# Minibinder design against a Clostridium cochlearium helix-turn-helix regulator

The target is a helix-turn-helix transcriptional regulator from Clostridium cochlearium.

Target sequence: MLSQEKMKFLRILHGISQKELAKEIGCTRNHISMVENRNNVCTEDFYNKYIKAIYKISSAKNEVIEDKVAEVQTELKNIKNK

Starting binder: SERLLRRYRRRLDRNLDAALRVMARINRVKARIKANGKSKRDLRKLKRYTRRFERLAKRIFKLFAKIAALEAQ

The predicted pose of the binder on its target:
Amino acid sequence: MLSQEKMKFLRILHGISQKELAKEIGCTRNHISMVENRNNVCTEDFYNKYIKAIYKISSAKNEVIEDKVAEVQTELKNIKNK
Amino acid sequence: SERLLRRYRRRLDRNLDAALRVMARINRVKARIKANGKSKRDLRKLKRYTRRFERLAKRIFKLFAKIAALEAQ
Repeated sequence: MLSQEKMKFLRILHGISQKELAKEIGCTRNHISMVENRNNVCTEDFYNKYIKAIYKISSAKNEVIEDKVAEVQTELKNIKNK
Repeated sequence: SERLLRRYRRRLDRNLDAALRVMARINRVKARIKANGKSKRDLRKLKRYTRRFERLAKRIFKLFAKIAALEAQ
């Protein structure tokens, strides 16, 4: 199992909100937050649901990671112009 | 195949470690720019780290998809 920090990073990398993920899993956004911040235990069952939900959501969003990277590059360009 | 899946999981884990380290460097440079304004050196670092993060992110995305596909079999 990936660490809870790496689980959080995967969610962010795929451009998925805690609210979106909670809806897919069938839990509260606060539960996602507590697990991600190591304020609650992550069971193997919850871990599997978490990972499957990321895959399902990201497949529907199409190339979200590349959009995130492009946003960083755009931000750099805007800083240069200011 | 469990051996292939174990190999991809280890590779995913290593790439996540590397990406987290690069992201930490990016965040530090962004904080320095916010506090001190733009510098040519900091903008070069940000560009270099962003390119490295992009390569790691693409690899992570591909590895994650391969693992998910294998687990669905």

All structures here were modeled and every effect on binding was computed from them, so none is a measurement.

## Helix 2 and the target's hydrophobic face

The first trial, F64V in the binder's helix 2, was predicted to be tolerated. Phe64 had lain against target Leu10, His14, Ile51, Ile54 and Tyr55, whereas the smaller valine reached only Leu10 and Tyr55. The contacts do not explain why this loss mattered so little. The starting design was retained.

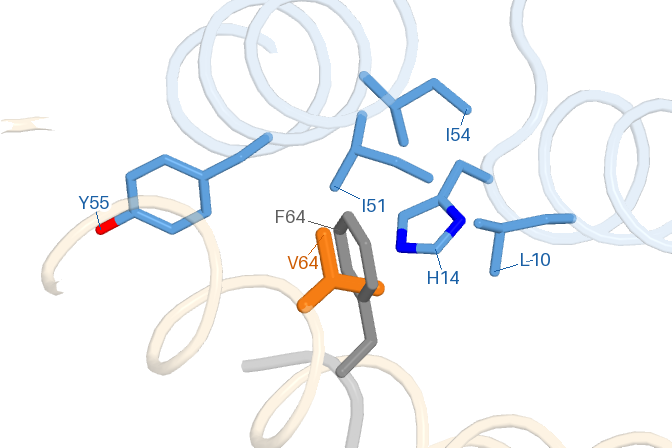
F64V beside target Leu10, His14, Ile51, Ile54 and Tyr55, with the old side chain gray, the new one orange and target residues blue. Throughout, dashed lines are the polar contacts of just the one model drawn; only those that persist from model to model count as bonds in the text.

K58R was predicted to boost binding greatly and was carried forward. Lys58 had made no stable contact, but arginine formed a salt bridge with target Glu66 and rested on Val69. Binder Phe61 also gained target Lys68 and Val72, and binder Lys62 met target Ile65. Arginine's longer reach and broad charged tip probably helped seat this stretch of helix 2.

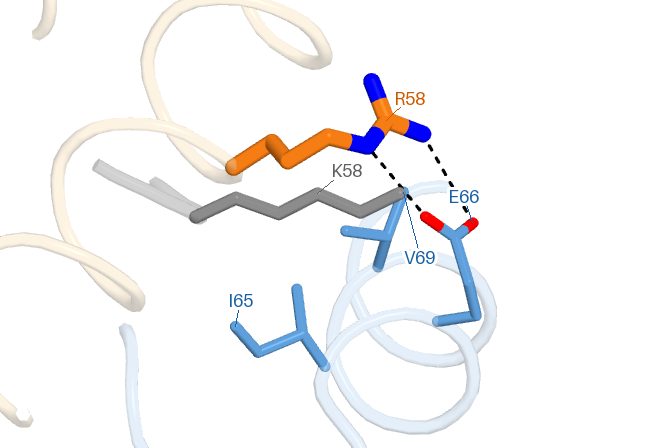
K58R with target Ile65, Glu66 and Val69.

Added to that design, E54I was predicted to be advantageous, and the result became the best design so far. Glu54 had touched target Gln73 and hydrogen-bonded to it. Isoleucine gave up the bond but packed against target Val72, Gln73 and Leu76. This largely nonpolar patch seems better suited to a branched hydrocarbon than to a carboxylate.

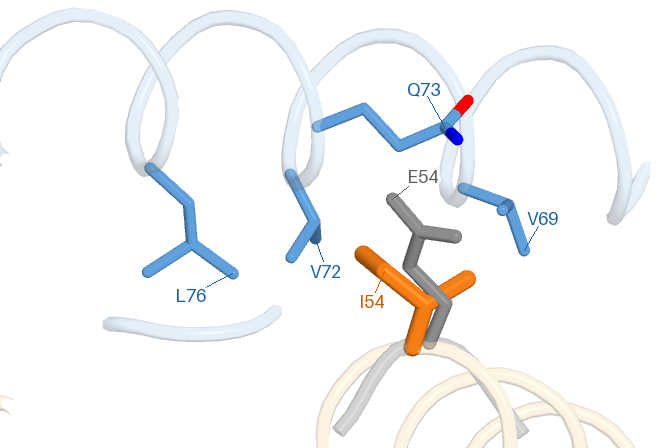
E54I with target Val69, Val72, Gln73 and Leu76.

## Position 61 and the rest of helix 2

F61Y was predicted to be severely damaging and was dropped. Phe61 had nestled among target Leu13, His14, Ile65, Lys68, Val69 and Val72, of which tyrosine kept only His14 and Ile65. Binder Phe53 lost target Leu13 and Leu76, and binder Lys30 lost Ile79, although Leu16 and Leu20 in helix 1 added contacts. The extra hydroxyl may have fitted this snug site poorly and shifted the binder.

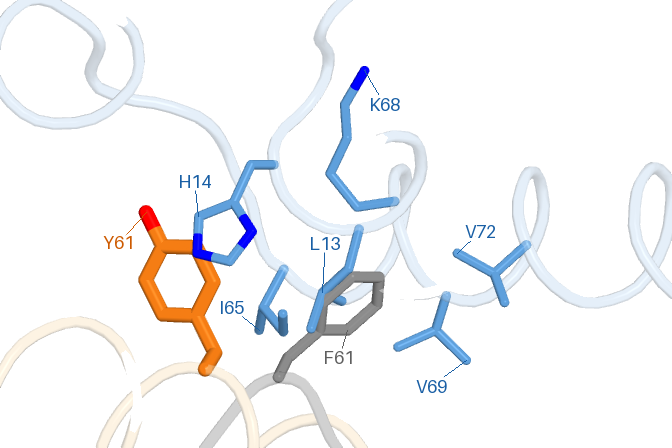
F61Y with target Leu13, His14, Ile65, Lys68, Val69 and Val72.

The pair A57M/F61W was predicted to be tolerated, though it was not adopted. Like tyrosine, tryptophan lost much of Phe61's packing, touching only target His14, Val64 and Ile65. However, where Ala57 had merely grazed target Leu13, methionine covered Leu13, Lys68, Val69 and Val72, the very residues the ring had left. Methionine may thus have compensated for tryptophan, but neither replacement was tried alone.

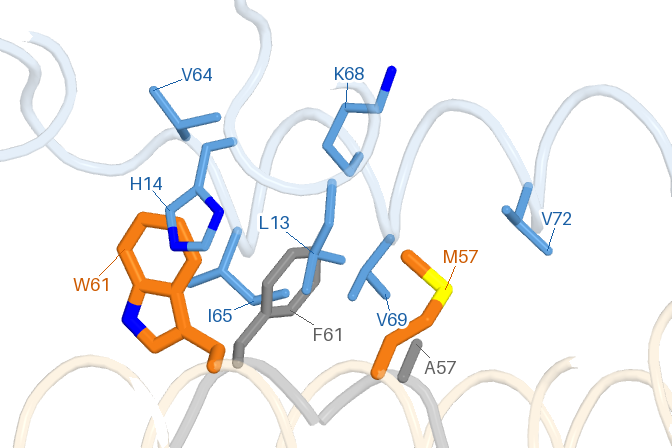
A57M/F61W with target Leu13, His14, Val64, Ile65, Lys68, Val69 and Val72.

L20G/F61Q was predicted to diminish binding sharply and was discarded. The model could not place the variant reliably, so its contacts are unknown. Glycine removed a helix 1 side chain that had covered target Glu5 and Phe9, and it also tends to destabilize helices. Glutamine put a polar amide in place of the Phe61 ring. Either could account for the result.

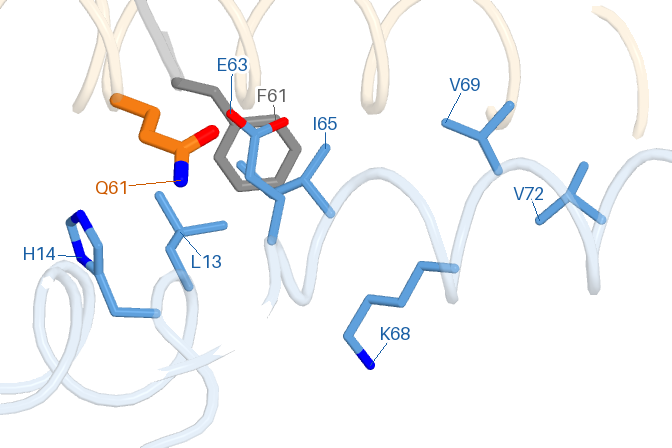
F61Q with target Leu13, His14, Ile65, Lys68, Val69 and Val72.

With K47E, binding was predicted to stay about the same. Lys47 had no lasting contact, while glutamate touched target Leu76 and formed a salt bridge with Lys80. Helix 1 gained some packing, but binder Phe53 lost target Leu13 and Leu76, and binder Arg58 lost Val69. Gains and losses may have canceled, and Lys47 stayed.

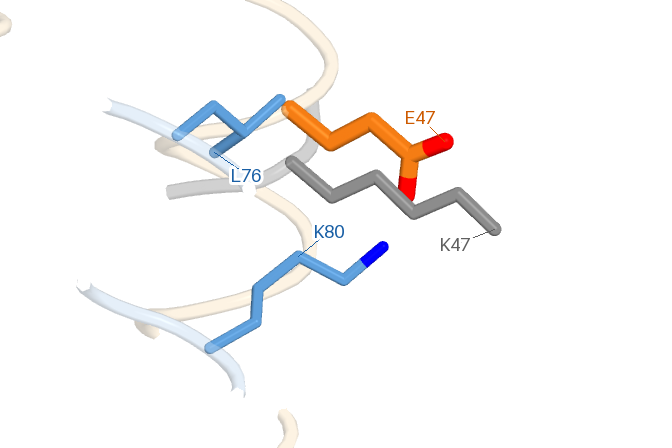
K47E with target Leu76 and Lys80.

A57T/A65V was predicted to be tolerated and was not carried forward. Threonine exchanged Ala57's faint contact with target Leu13 for packing on Val72. Binder Ala65 had only brushed target Tyr55, and valine found no consistent partner there. These modest enlargements apparently added little useful contact overall.

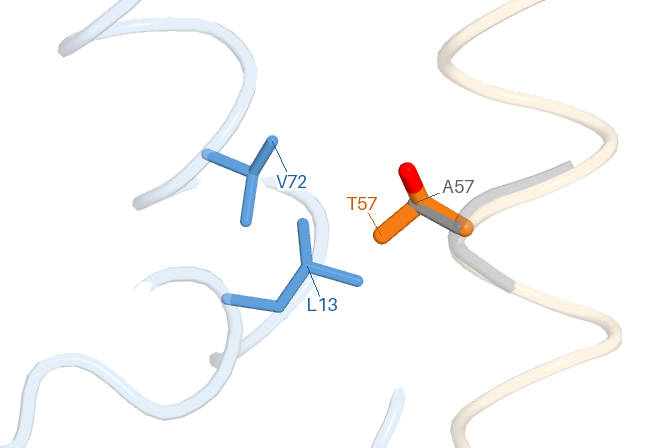
A57T with target Leu13 and Val72.

## Helix 1 and binder position 46

The prediction for D17E in helix 1 was neutral, so Asp17 remained. Aspartate had formed a salt bridge with target Lys6, and the longer glutamate preserved it while also leaning against that lysine. The site appears to accept either length of acidic side chain.

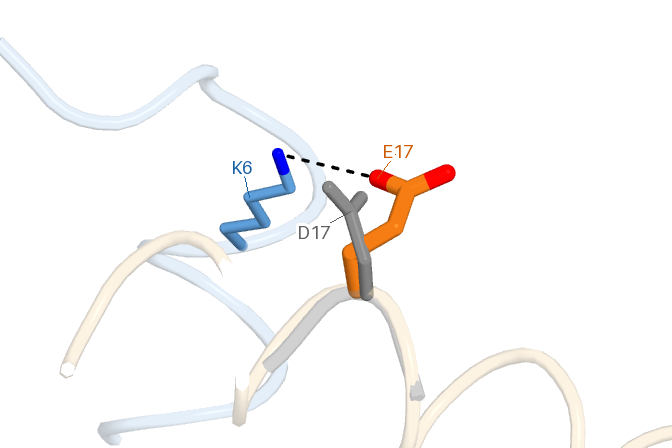
D17E with target Lys6.

L16E/L46H was predicted to be highly damaging and was set aside. No trustworthy bound arrangement emerged. Leu16 had sat against target Leu2, Lys6 and Phe9, whereas Leu46 in helix 2 had no regular partner. The cost of burying a carboxylate at position 16 is the likelier cause, although the trial did not separate the replacements.

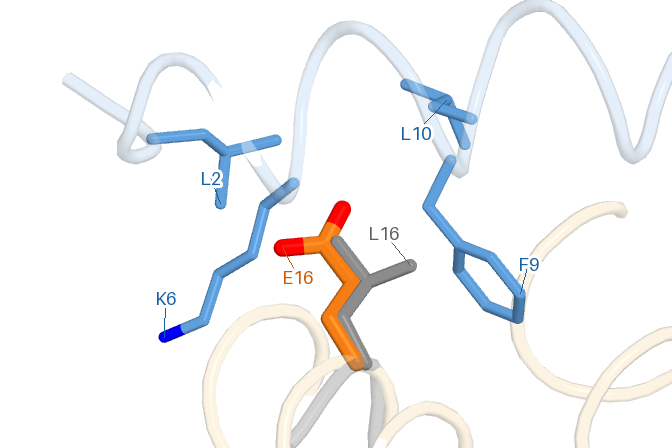
L16E with target Leu2, Lys6, Phe9 and Leu10, the variant overlaid on the earlier design's pose.

For L16R/L20E, the prediction was greatly diminished binding, and both leucines were kept. Again the variant's position on the target was uncertain. Leu16 and Leu20 had both packed against target Phe9, and charged side chains would be expensive to strip of water beside that ring. Losing this nonpolar cover plausibly explains the result, with each replacement's share unknown.

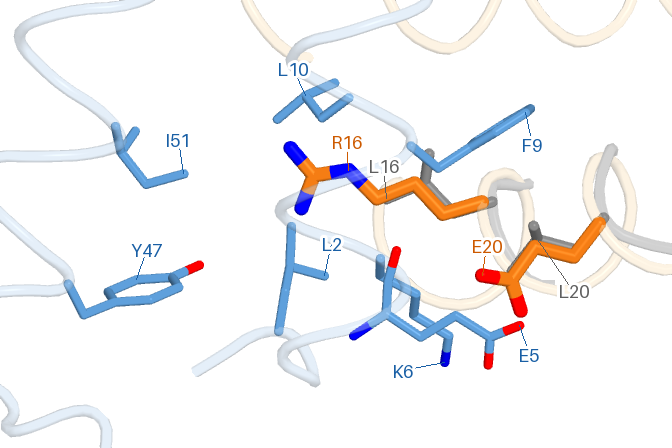
L16R/L20E with target Leu2, Glu5, Lys6, Phe9 and Leu10, the variant overlaid on the earlier design's pose.

D17N was predicted to be tolerated and left the best design so far unchanged. Asp17's salt bridge with target Lys6 became a hydrogen bond from asparagine. Together with D17E, this suggests that a polar partner for Lys6 suffices and that the charge is dispensable.

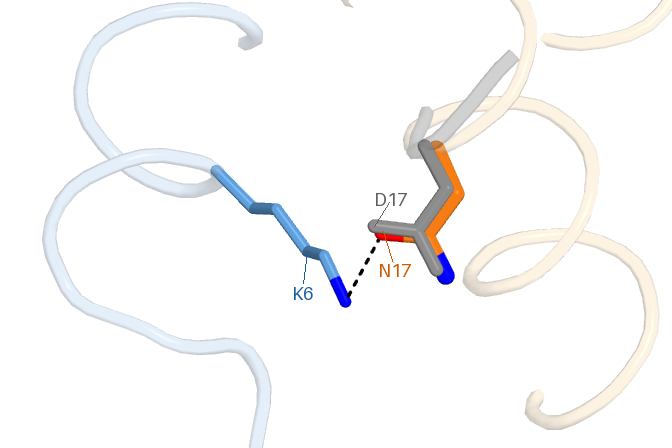
D17N with target Lys6.

On its own, L46S was predicted to make little difference and was not kept. Neither leucine nor serine held a stable contact with the target. This tolerance of a polar residue supports the inference that L16E caused the trouble in L16E/L46H, though serine is an imperfect stand-in for histidine.

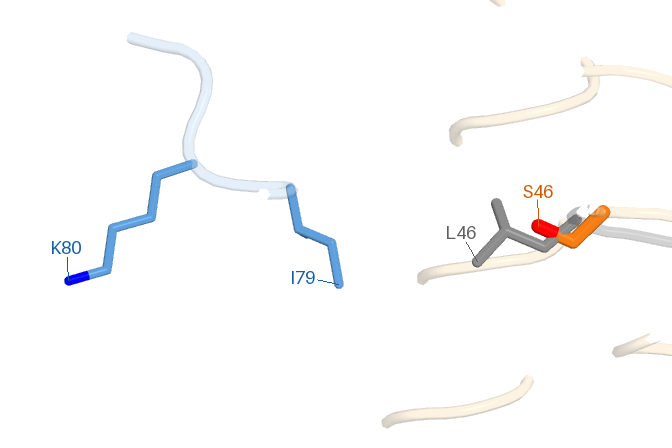
L46S with target Ile79 and Lys80.

## Helix 2 and the Leu16 patch

A57V/A68M was predicted to boost binding, and both replacements entered the best design so far. Valine turned Ala57's glancing contact into packing on target Leu13 and Val72. Ala68 had touched only target Tyr55, while the long, flexible methionine also reached Ile51 and Lys52. Binder Phe53 lost target Leu13 and Val72. Fuller nonpolar packing probably outweighed that loss, but neither replacement can be credited alone.

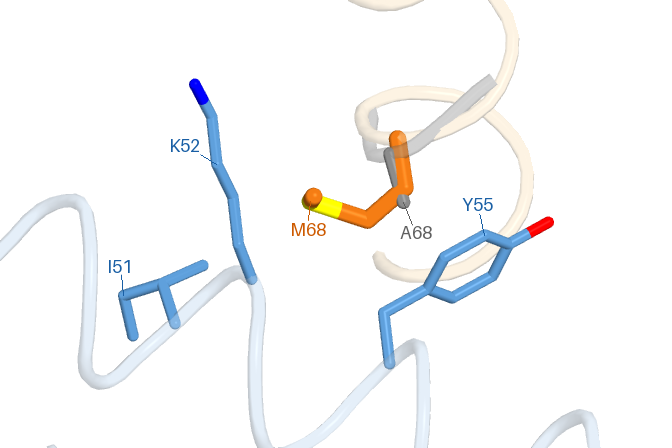
A68M with target Ile51, Lys52 and Tyr55.

I54K/R58K was predicted to be damaging and was rejected. Ile54's packing on target Val72 and Gln73 gave way to a lysine contact with Val69. Lys58 touched target Ile65, without arginine's salt bridge to Glu66 or its contact with Val69. Binder Leu20, Phe53 and Val57 also lost contacts. The result fits the earlier single replacements at positions 54 and 58, so both changes probably contributed.

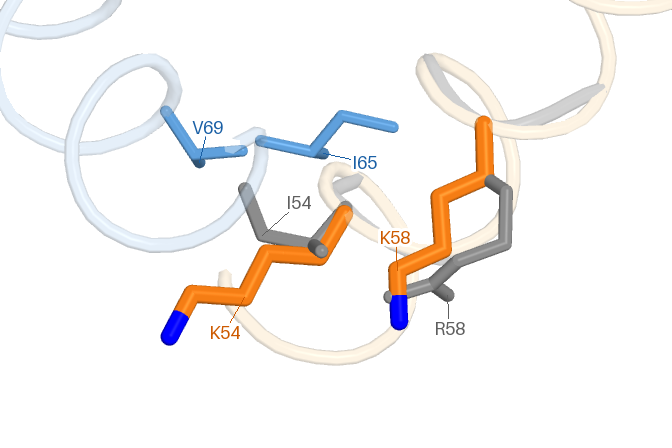
I54K/R58K with target Ile65 and Val69, the old binder overlaid on the new pose.

Tried again, now alongside Val57 and Met68, K47E was predicted to be tolerated and was not adopted. The previously unengaged position reached target Leu76, this time without a salt bridge to Lys80. Binder Lys30 paired with target Glu75, and binder Lys38 hydrogen-bonded to the backbone of target Lys80 and Lys82. Binder Phe53, Val57 and Arg58 lost nonpolar contacts, which may have offset those polar gains.

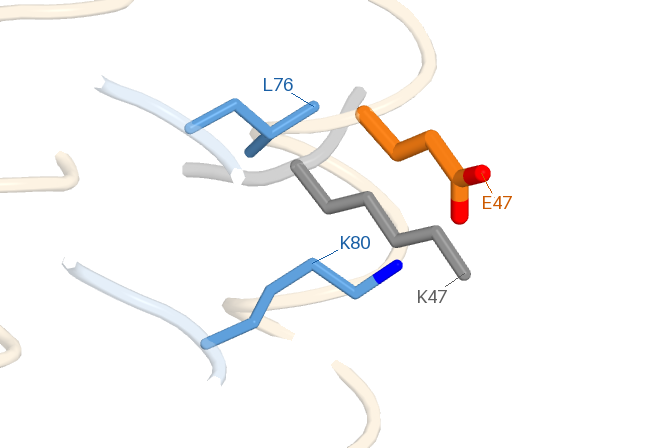
K47E with target Leu76 and Lys80.

K62R was predicted to leave binding essentially unchanged, and Lys62 stayed. Both side chains lay against target Ile65. Unlike at position 58, arginine found no acidic partner here, which may be why the same replacement brought no benefit.

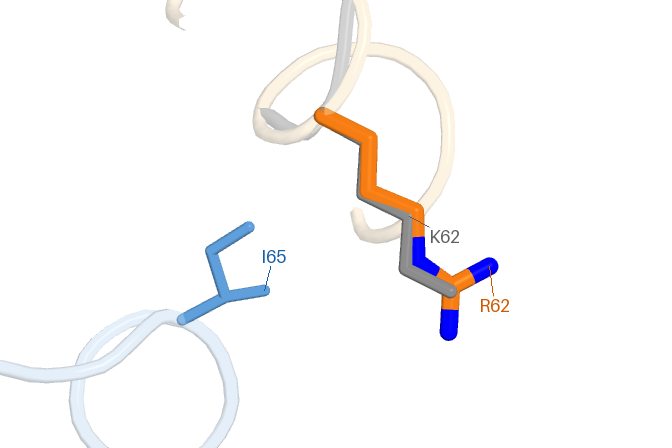
K62R with target Ile65.

L16Q/F64I was predicted to diminish binding severely and was discarded. The model gave no dependable placement. Leu16 had covered target Leu2, Lys6 and Phe9, and Phe64 had spanned Leu10, His14, Ile51, Ile54 and Tyr55. Since valine had been tolerated at position 64, suspicion falls on the polar glutamine, although that earlier trial used a different side chain in the starting design.

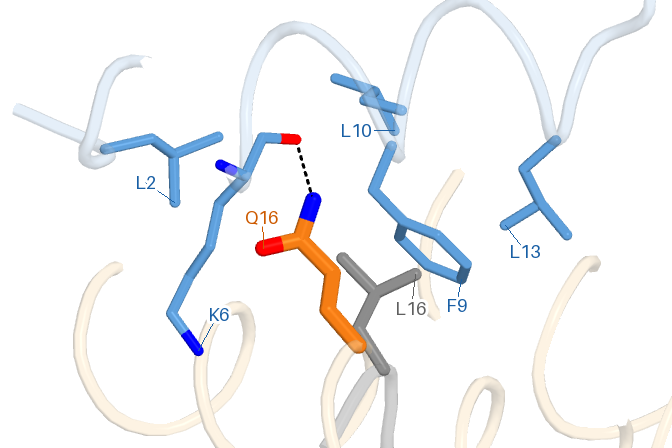
L16Q with target Leu2, Lys6, Phe9, Leu10 and Leu13.

## What this target wants from a binder

The best design overall carried E54I/A57V/K58R/A68M. It was predicted to bind far better than the starting design, and its interface was modeled with confidence.

Final binder: SERLLRRYRRRLDRNLDAALRVMARINRVKARIKANGKSKRDLRKLKRYTRRFIRLVRRIFKLFAKIMALEAQ

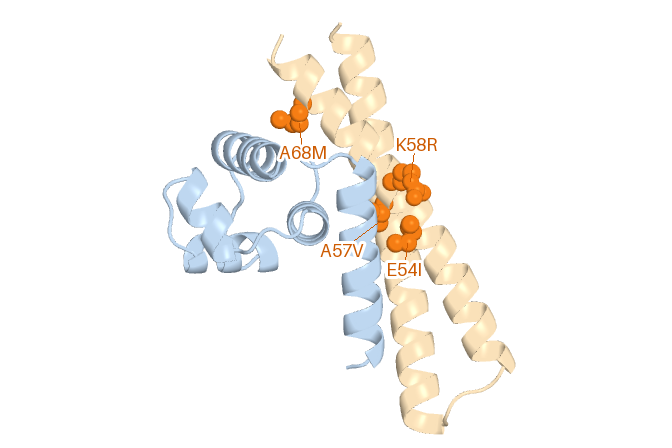
The final complex, with the target pale blue, the binder pale orange and side chains that differ from the start shown as orange spheres.

The predictions favor a mostly nonpolar interface across both binder helices. In helix 2, they favor phenylalanine at position 61, among target Leu13, His14, Ile65, Lys68, Val69 and Val72. Arginine at 58, paired with target Glu66, gave the largest predicted gain, and isoleucine at 54 suited the surface around target Val72. Valine at 57 and methionine at 68 were favored as a pair, extending the packing over target Leu13 and Val72 and over Ile51, Lys52 and Tyr55. Binder Phe64 made broad contact, yet valine was tolerated there.

In helix 1, the predictions favor keeping Leu16 and Leu20 against target Phe9, with an acid or amide at position 17 facing target Lys6. Binder positions 46, 47 and 62 accepted the conservative or polar single replacements tried, without predicted benefit.

The predictions argue against tyrosine at 61 and against lysines at 54 and 58 together. They also disfavor polar or charged residues at 16 and giving up leucine at 20, though those changes were only tried in pairs. New polar contacts at the edge of the interface brought no predicted gain when nonpolar packing was lost elsewhere.